Interviewer: The target is a DUF2493 domain-containing protein from Eubacteriales, possibly just one domain of it, and the binder is an 88-residue minibinder.

Target sequence: MSFRVLVSGGTDFSDFELLRRELDGYLKGKGVTPIISGCARGAERLAIRYAGAWGSPVLRFPSSWQETPAAARARYRHMLDKTGAVVLFWDGRDQWTAWLENEAIMRSLPLHVVSYDPATQGKEQPYGFSGHHRRRP

Starting design: SKAEEFEIFPALFEQSLDLADVVYGILMKKYNKAKAEGASKEKIEEIEGDLKELAGLRDESIGLIPSRDINKQKEVLQKLKDLKKKVQ

Backbone model:
Amino acid sequence: MSFRVLVSGGTDFSDFELLRRELDGYLKGKGVTPIISGCARGAERLAIRYAGAWGSPVLRFPSSWQETPAAARARYRHMLDKTGAVVLFWDGRDQWTAWLENEAIMRSLPLHVVSYDPATQGKEQPYGFSGHHRRRP
Amino acid sequence: SKAEEFEIFPALFEQSLDLADVVYGILMKKYNKAKAEGASKEKIEEIEGDLKELAGLRDESIGLIPSRDINKQKEVLQKLKDLKKKVQ
């Protein structure tokens, strides 16, 4: 179970540059780190793009199109069983990401949560703006 | 090249998955309508066959992530485009 990183988050997350900066910082000095992804639109697909740029392996756990909520929870618990750390991109409101955050906390997994605003993501922020980043180094 | 694998493949992959979702929506709308209207067994089986082909293409696209094989991903994308045209 060593350092494989589950990267997940909102399906409306689209800010690849934010994801790249956060993962570059989080993974610095950790060597080649496999990424675990559910392959969902948004943060999980952007994580697959990121892994390509790093040459990192991707452990893929895709859903079916008509997956029930119970099946989805089981699939993500299975993913978490293989996970050494969790990085989440979260708008602060999405309930699925909130559930996944709680699952990581209950498992005492290292956890990094990055805030984003769906309305302004990908737009340049003024200097000095303290956004809603959850990561506090 | 390595650069192409890390820049071109992800774009093709993401486009393929987005297109697969679009085709799935089209096929499920047709499937639900056919079931509600009592369409023939042959019509239902045709739609189910297209859904199976679609699922296989999506699985193939996801299976290409380790190799980042651009040429194979282009082929998958083209098959998804052809399937979309067939079922529209």

How does this design sit?

Designer: Every structure and outcome here comes from computational prediction rather than measurement. The binder lays two helices against the target. On the first, Phe6, Pro10, Phe13 and Leu17 lie along a target helix, while Glu14, Asp18 and Asp21 form salt bridges with its Arg49 and Arg45. The binder's Asp21, Tyr24, Leu54 and Arg58 gather around Trp65 in a target loop. On the second helix, Ile62, Ile65 and Pro66 meet the target's strand residue Arg60.

Interviewer: What does glutamate in place of Leu54, in the binder's second helix, do?

Designer: It is predicted to destabilize the complex severely. Leucine rests against the target's Trp65, and the mutant has no reliable binding pose. A charged carboxylate is probably a bad substitute for hydrocarbon beside that ring. Leu54 stays.

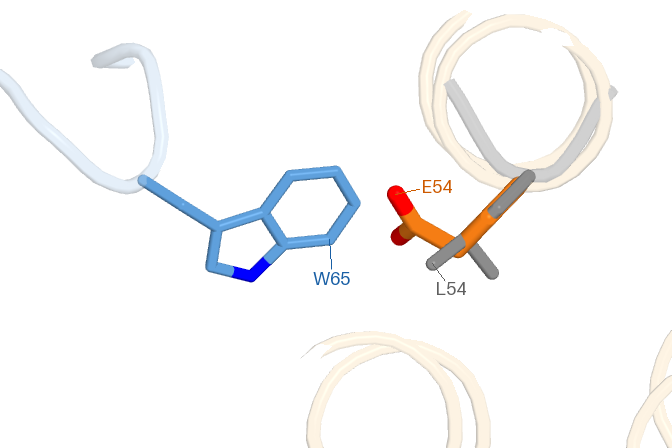
Glutamate in place of Leu54 near Trp65, with the old side chain gray, the new one orange and target residues blue. Dashes in these pictures mark polar contacts in a single prediction; the description keeps to bonds found in a majority of the models.

Interviewer: What about alanine in place of Pro66, with glutamine in place of Arg68 in the following loop?

Designer: The modelled interface improves greatly. Pro66 lay against the target's Arg60, whereas alanine only grazes it. Arg68 touched the target's Gly52 and bonded to its Ser56 backbone; glutamine instead hydrogen-bonds to Arg49. The binder shifts, and its Phe6 gains contacts with the target's Phe16 and Arg49, while Pro10, Phe13 and Leu17 lose some packing. Shedding a positive charge near an arginine-rich surface may help, but neither swap can be credited alone. This becomes the best design so far.

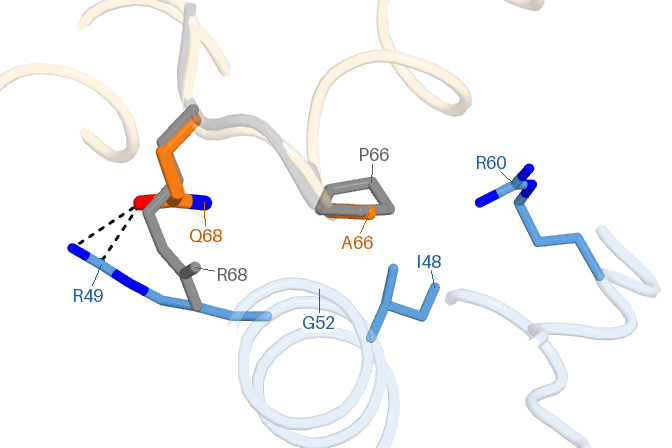
Alanine in place of Pro66 and glutamine in place of Arg68, with the target's Ile48, Arg49, Gly52 and Arg60.

Interviewer: Building on that, how about isoleucine in place of both Tyr24 and Leu54?

Designer: That mutant is a far poorer predicted binder. Both original residues touch the target's Trp65, and the tyrosine also reaches Gln66. No convincing pose remains. Isoleucine is hydrophobic too, so shape may matter here, though either swap could be responsible. Neither is kept.

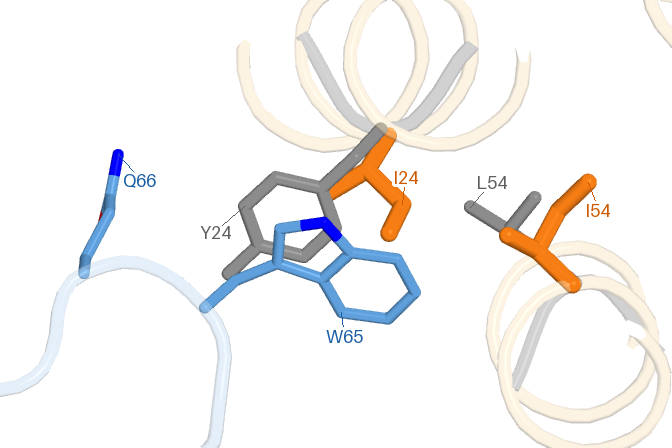
Isoleucine in place of Tyr24 and Leu54, with the target's Trp65 and Gln66.

Interviewer: And isoleucine in place of Ala20 with valine in place of Asp21, on the first helix?

Designer: Predicted affinity is much lower. Ala20 skims the target's Trp65 and Asp21 hydrogen-bonds to it, while the mutant finds no dependable placement. Valine cannot make that bond, and isoleucine may crowd the ring. Both are dropped.

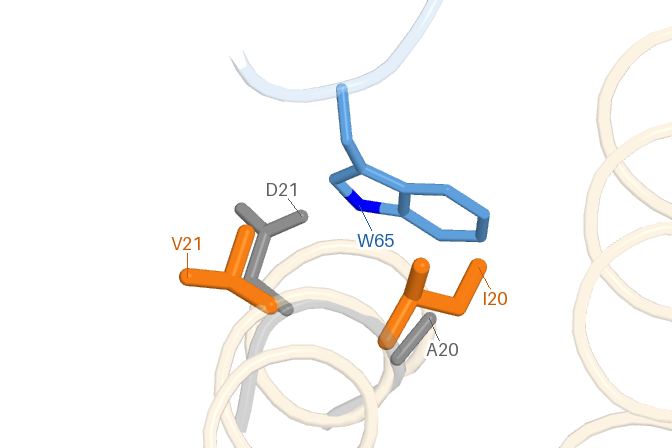
Isoleucine in place of Ala20 and valine in place of Asp21, beside the target's Trp65.

Interviewer: What happens with leucine in place of the binder's Ile62?

Designer: Predicted affinity is essentially unchanged. Both side chains nestle against the target's Cys39 and Pro62, so this spot seems to accept either branching pattern. Isoleucine stays.

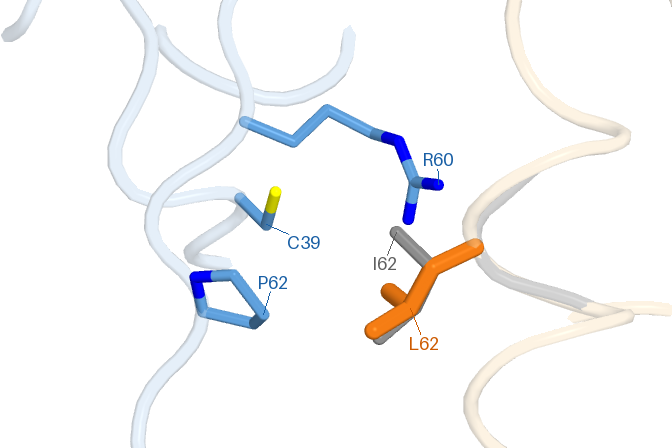
Leucine in place of Ile62, with the target's Cys39, Arg60 and Pro62.

Interviewer: Suppose arginine goes in place of Pro10 and valine in place of Ala66?

Designer: The modelled interface deteriorates sharply. Pro10 only brushes the target's Arg49, and Ala66 lightly touches several residues, including Ile48, Gly52 and Arg60. The mutant has no trustworthy pose. The new arginine could repel Arg49, or valine could be too bulky. The pair is discarded.

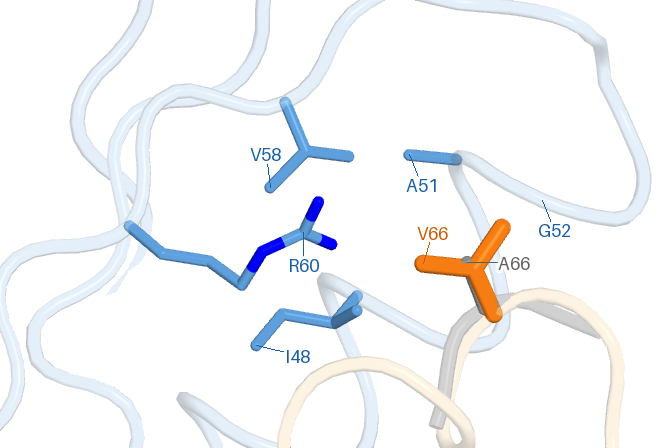
Valine in place of Ala66, with the target's Ile48, Ala51, Gly52, Val58 and Arg60.

Interviewer: What about phenylalanine in place of Pro10?

Designer: This swap is predicted to stabilize the complex. Where proline hardly reached the target's Arg49, the ring lies against both Arg45 and Arg49. Aromatic faces pair well with arginine, and removing proline may also steady the helix. The pose shifts: the binder's Glu7 gains a salt bridge to Arg49, and Phe6 trades its Phe16 contact and backbone bond to Arg49 for packing on Gly52. This is now the best design so far.

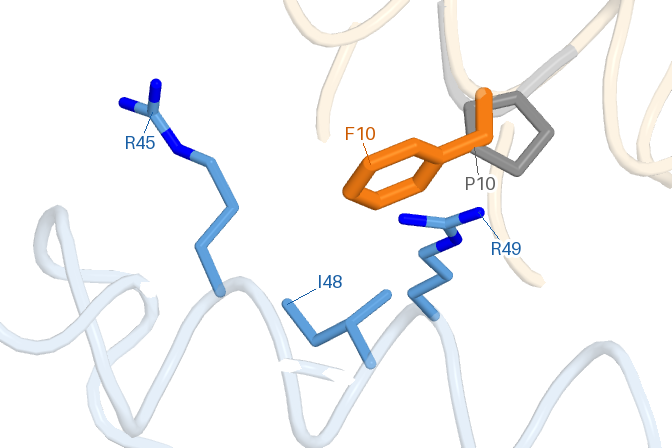
Phenylalanine in place of Pro10, with the target's Arg45, Ile48 and Arg49.

Interviewer: With that included, how does lysine in place of Leu17 fare?

Designer: It makes a much poorer predicted binder. Leucine leans on the target's Arg45, and with lysine no pose is credible. Repulsion between the positive charges is the likely reason. Leucine remains.

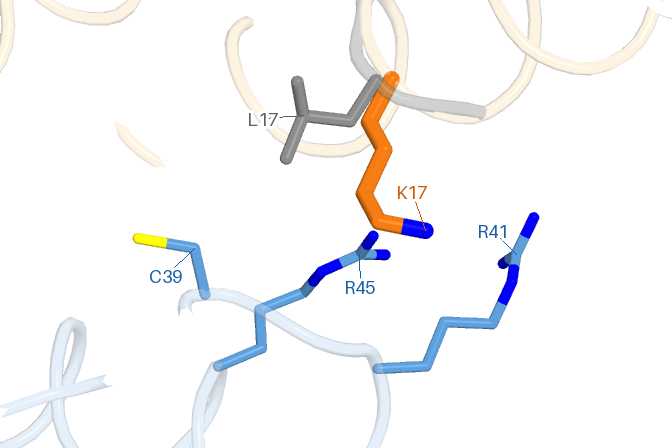
Lysine in place of Leu17, with the target's Cys39, Arg41 and Arg45.

Interviewer: And isoleucine in place of Glu14, a turn earlier?

Designer: The modelled interface holds about level. Glutamate both packs against the target's Arg45 and forms a salt bridge with it; isoleucine keeps only the packing. That bridge appears dispensable, but the swap isn't adopted.

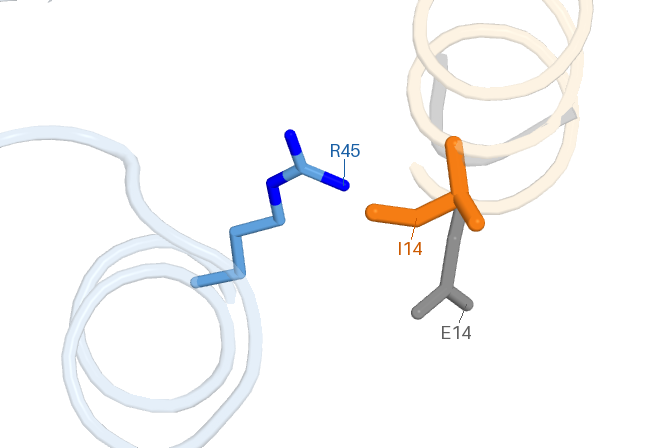
Isoleucine in place of Glu14, beside the target's Arg45.

Interviewer: What does serine in place of Ala66 do?

Designer: Predicted affinity hardly moves. Serine turns a faint contact with the target's Arg60 into a hydrogen bond, which perhaps only repays the cost of displacing water. Alanine stays.

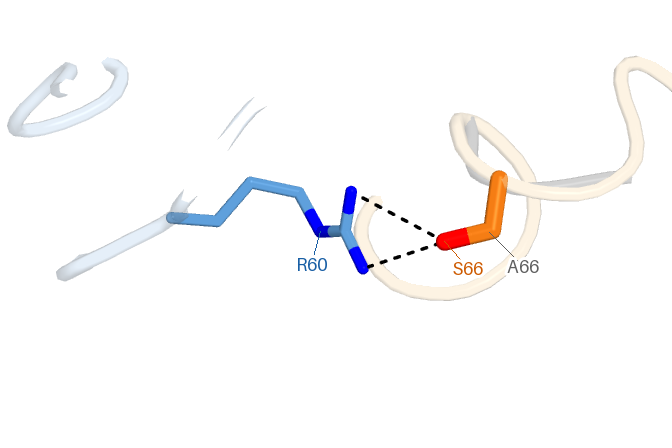
Serine in place of Ala66, beside the target's Arg60.

Interviewer: How about tyrosine in place of Asp21, plus isoleucine in place of Ala66?

Designer: Together they are predicted to destabilize the complex greatly. Asp21 now makes a salt bridge to the target's Arg41 as well as its hydrogen bond to Trp65, and tyrosine merely grazes both. Isoleucine adds packing against Arg60. The lost polar contacts are a plausible cause, though the extra bulk at 66 could contribute. Neither carries forward.

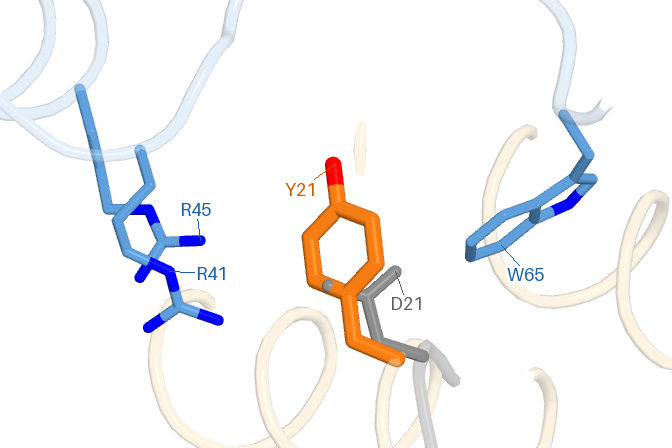
Tyrosine in place of Asp21, with the target's Arg41, Arg45 and Trp65.

Interviewer: And asparagine in place of Asp21, alone?

Designer: Predicted affinity is far lower. Asparagine has nearly the same shape and keeps the hydrogen bond to the target's Trp65, but loses the salt bridge to Arg41. That points to the negative charge, which the valine and tyrosine mutants also lack. Aspartate is retained.

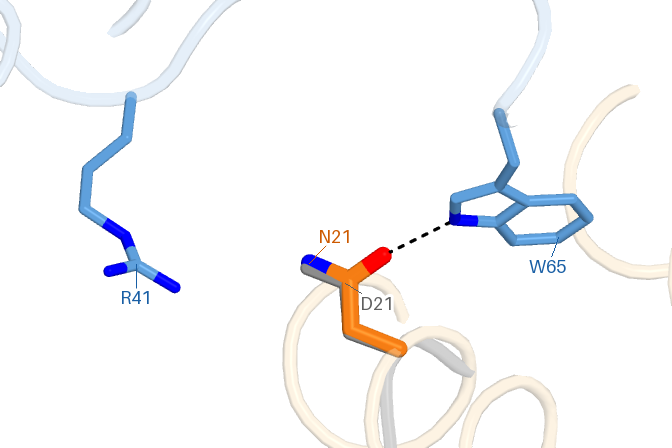
Asparagine in place of Asp21, with the target's Arg41 and Trp65.

Interviewer: What about methionine in place of Leu17, with lysine in place of the binder's Glu45?

Designer: The mutant is a comparable predicted binder. Methionine touches the target's Arg45 more lightly than leucine does. The binder's position 45, in its second helix, makes no lasting target contact with either charge. Both swaps are left out.

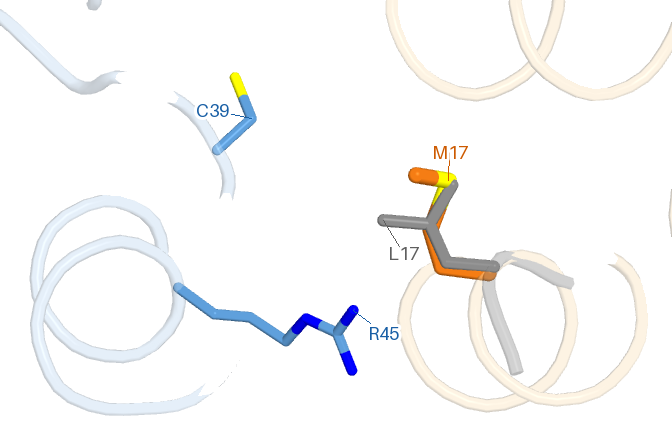
Methionine in place of Leu17, with the target's Cys39 and Arg45.

Interviewer: Back in the binder's loop, what does histidine in place of Gln68 do?

Designer: The modelled interface is much the same. In the current pose glutamine only skims the target's Gly52, and histidine does likewise. Glutamine stays.

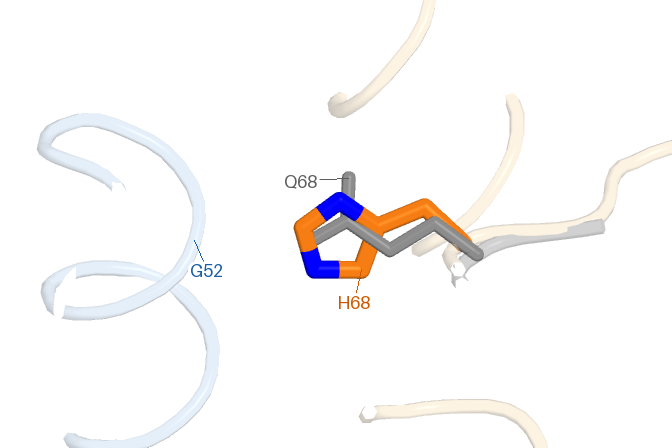
Histidine in place of Gln68, near the target's Gly52.

Interviewer: And glycine in place of Gln68?

Designer: Predicted affinity is higher. Glycine gives up the faint contact with the target's Gly52, while the binder's Ala3, Phe6 and Glu7 gain packing against Ala53, Ile48 and Arg49 respectively. A smaller, more flexible loop residue may let the first helix settle closer. This becomes the best design so far.

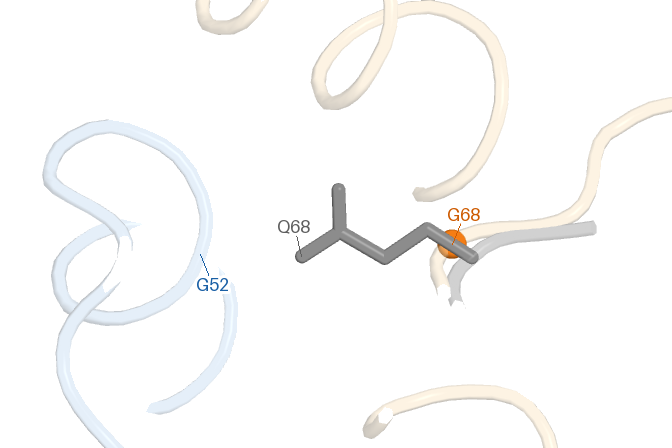
Glycine in place of Gln68, near the target's Gly52.

Interviewer: On that design, how does glutamine in place of Leu17 do?

Designer: It leaves predicted affinity about where it was. Contact with the target's Arg45 thins, and the binder's Gly63 loses a backbone hydrogen bond to Arg60. Since glutamine and methionine are tolerated, lysine's trouble looks like charge rather than lost packing. Leucine is kept.

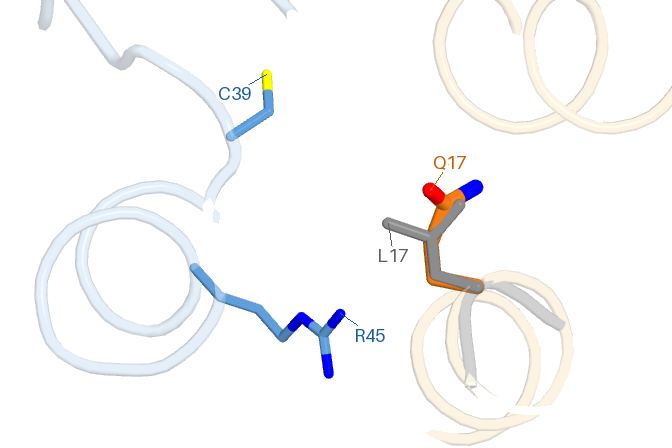
Glutamine in place of Leu17, with the target's Cys39 and Arg45.

Interviewer: What about leucine in place of Ile65, in the second helix?

Designer: The modelled interface deteriorates. Isoleucine fits against the target's Ile48, Val58 and Arg60, but leucine misses Val58. Also lost are the binder's Phe6 packing on Ile48, its Glu14 salt bridge to Arg45 and its Gly63 bond to Arg60. Isoleucine's branch near the backbone seems to suit this hollow, and it stays.

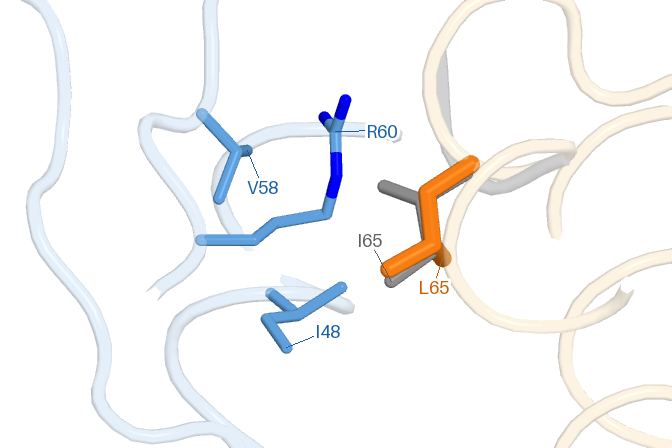
Leucine in place of Ile65, with the target's Ile48, Val58 and Arg60.

Interviewer: Which design is best overall?

Designer: The one carrying Phe10, Ala66 and Gly68. It is a far better predicted binder than the start, with a confidently modelled interface.

Final design: SKAEEFEIFFALFEQSLDLADVVYGILMKKYNKAKAEGASKEKIEEIEGDLKELAGLRDESIGLIASGDINKQKEVLQKLKDLKKKVQ

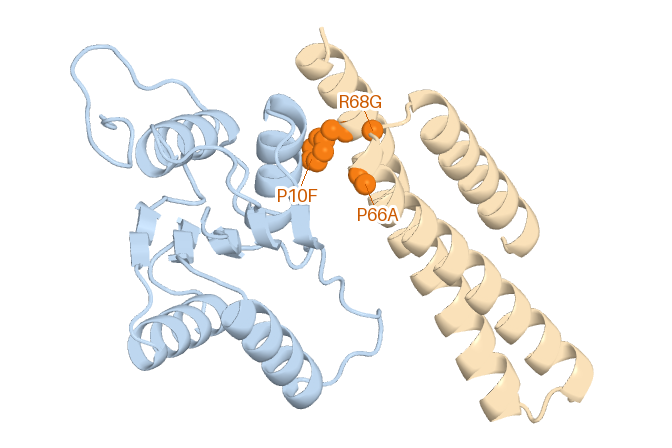
The whole final complex, target pale blue and binder pale orange, with side chains that differ from the start as orange spheres.

Interviewer: So what does this target want from a binder?

Designer: The predictions favor aromatic and acidic side chains facing its arginines. The binder's Phe6 and Phe10 cover the target helix around Ile48 and Arg49, while Glu7, Glu14, Asp18 and Asp21 supply salt bridges. Asp21 appears to need its charge, whereas Glu14 can spare it. Around the target's Trp65, the predictions favor keeping Ala20, Tyr24 and Leu54, alongside the untested Arg58. The binder's position 65 prefers isoleucine, 62 accepts isoleucine or leucine, and 68 does best as glycine. Alanine or serine suits 66, though larger residues there appear only in paired swaps. The things to avoid are positive charge at 17, negative charge at 54 and a neutral residue at 21.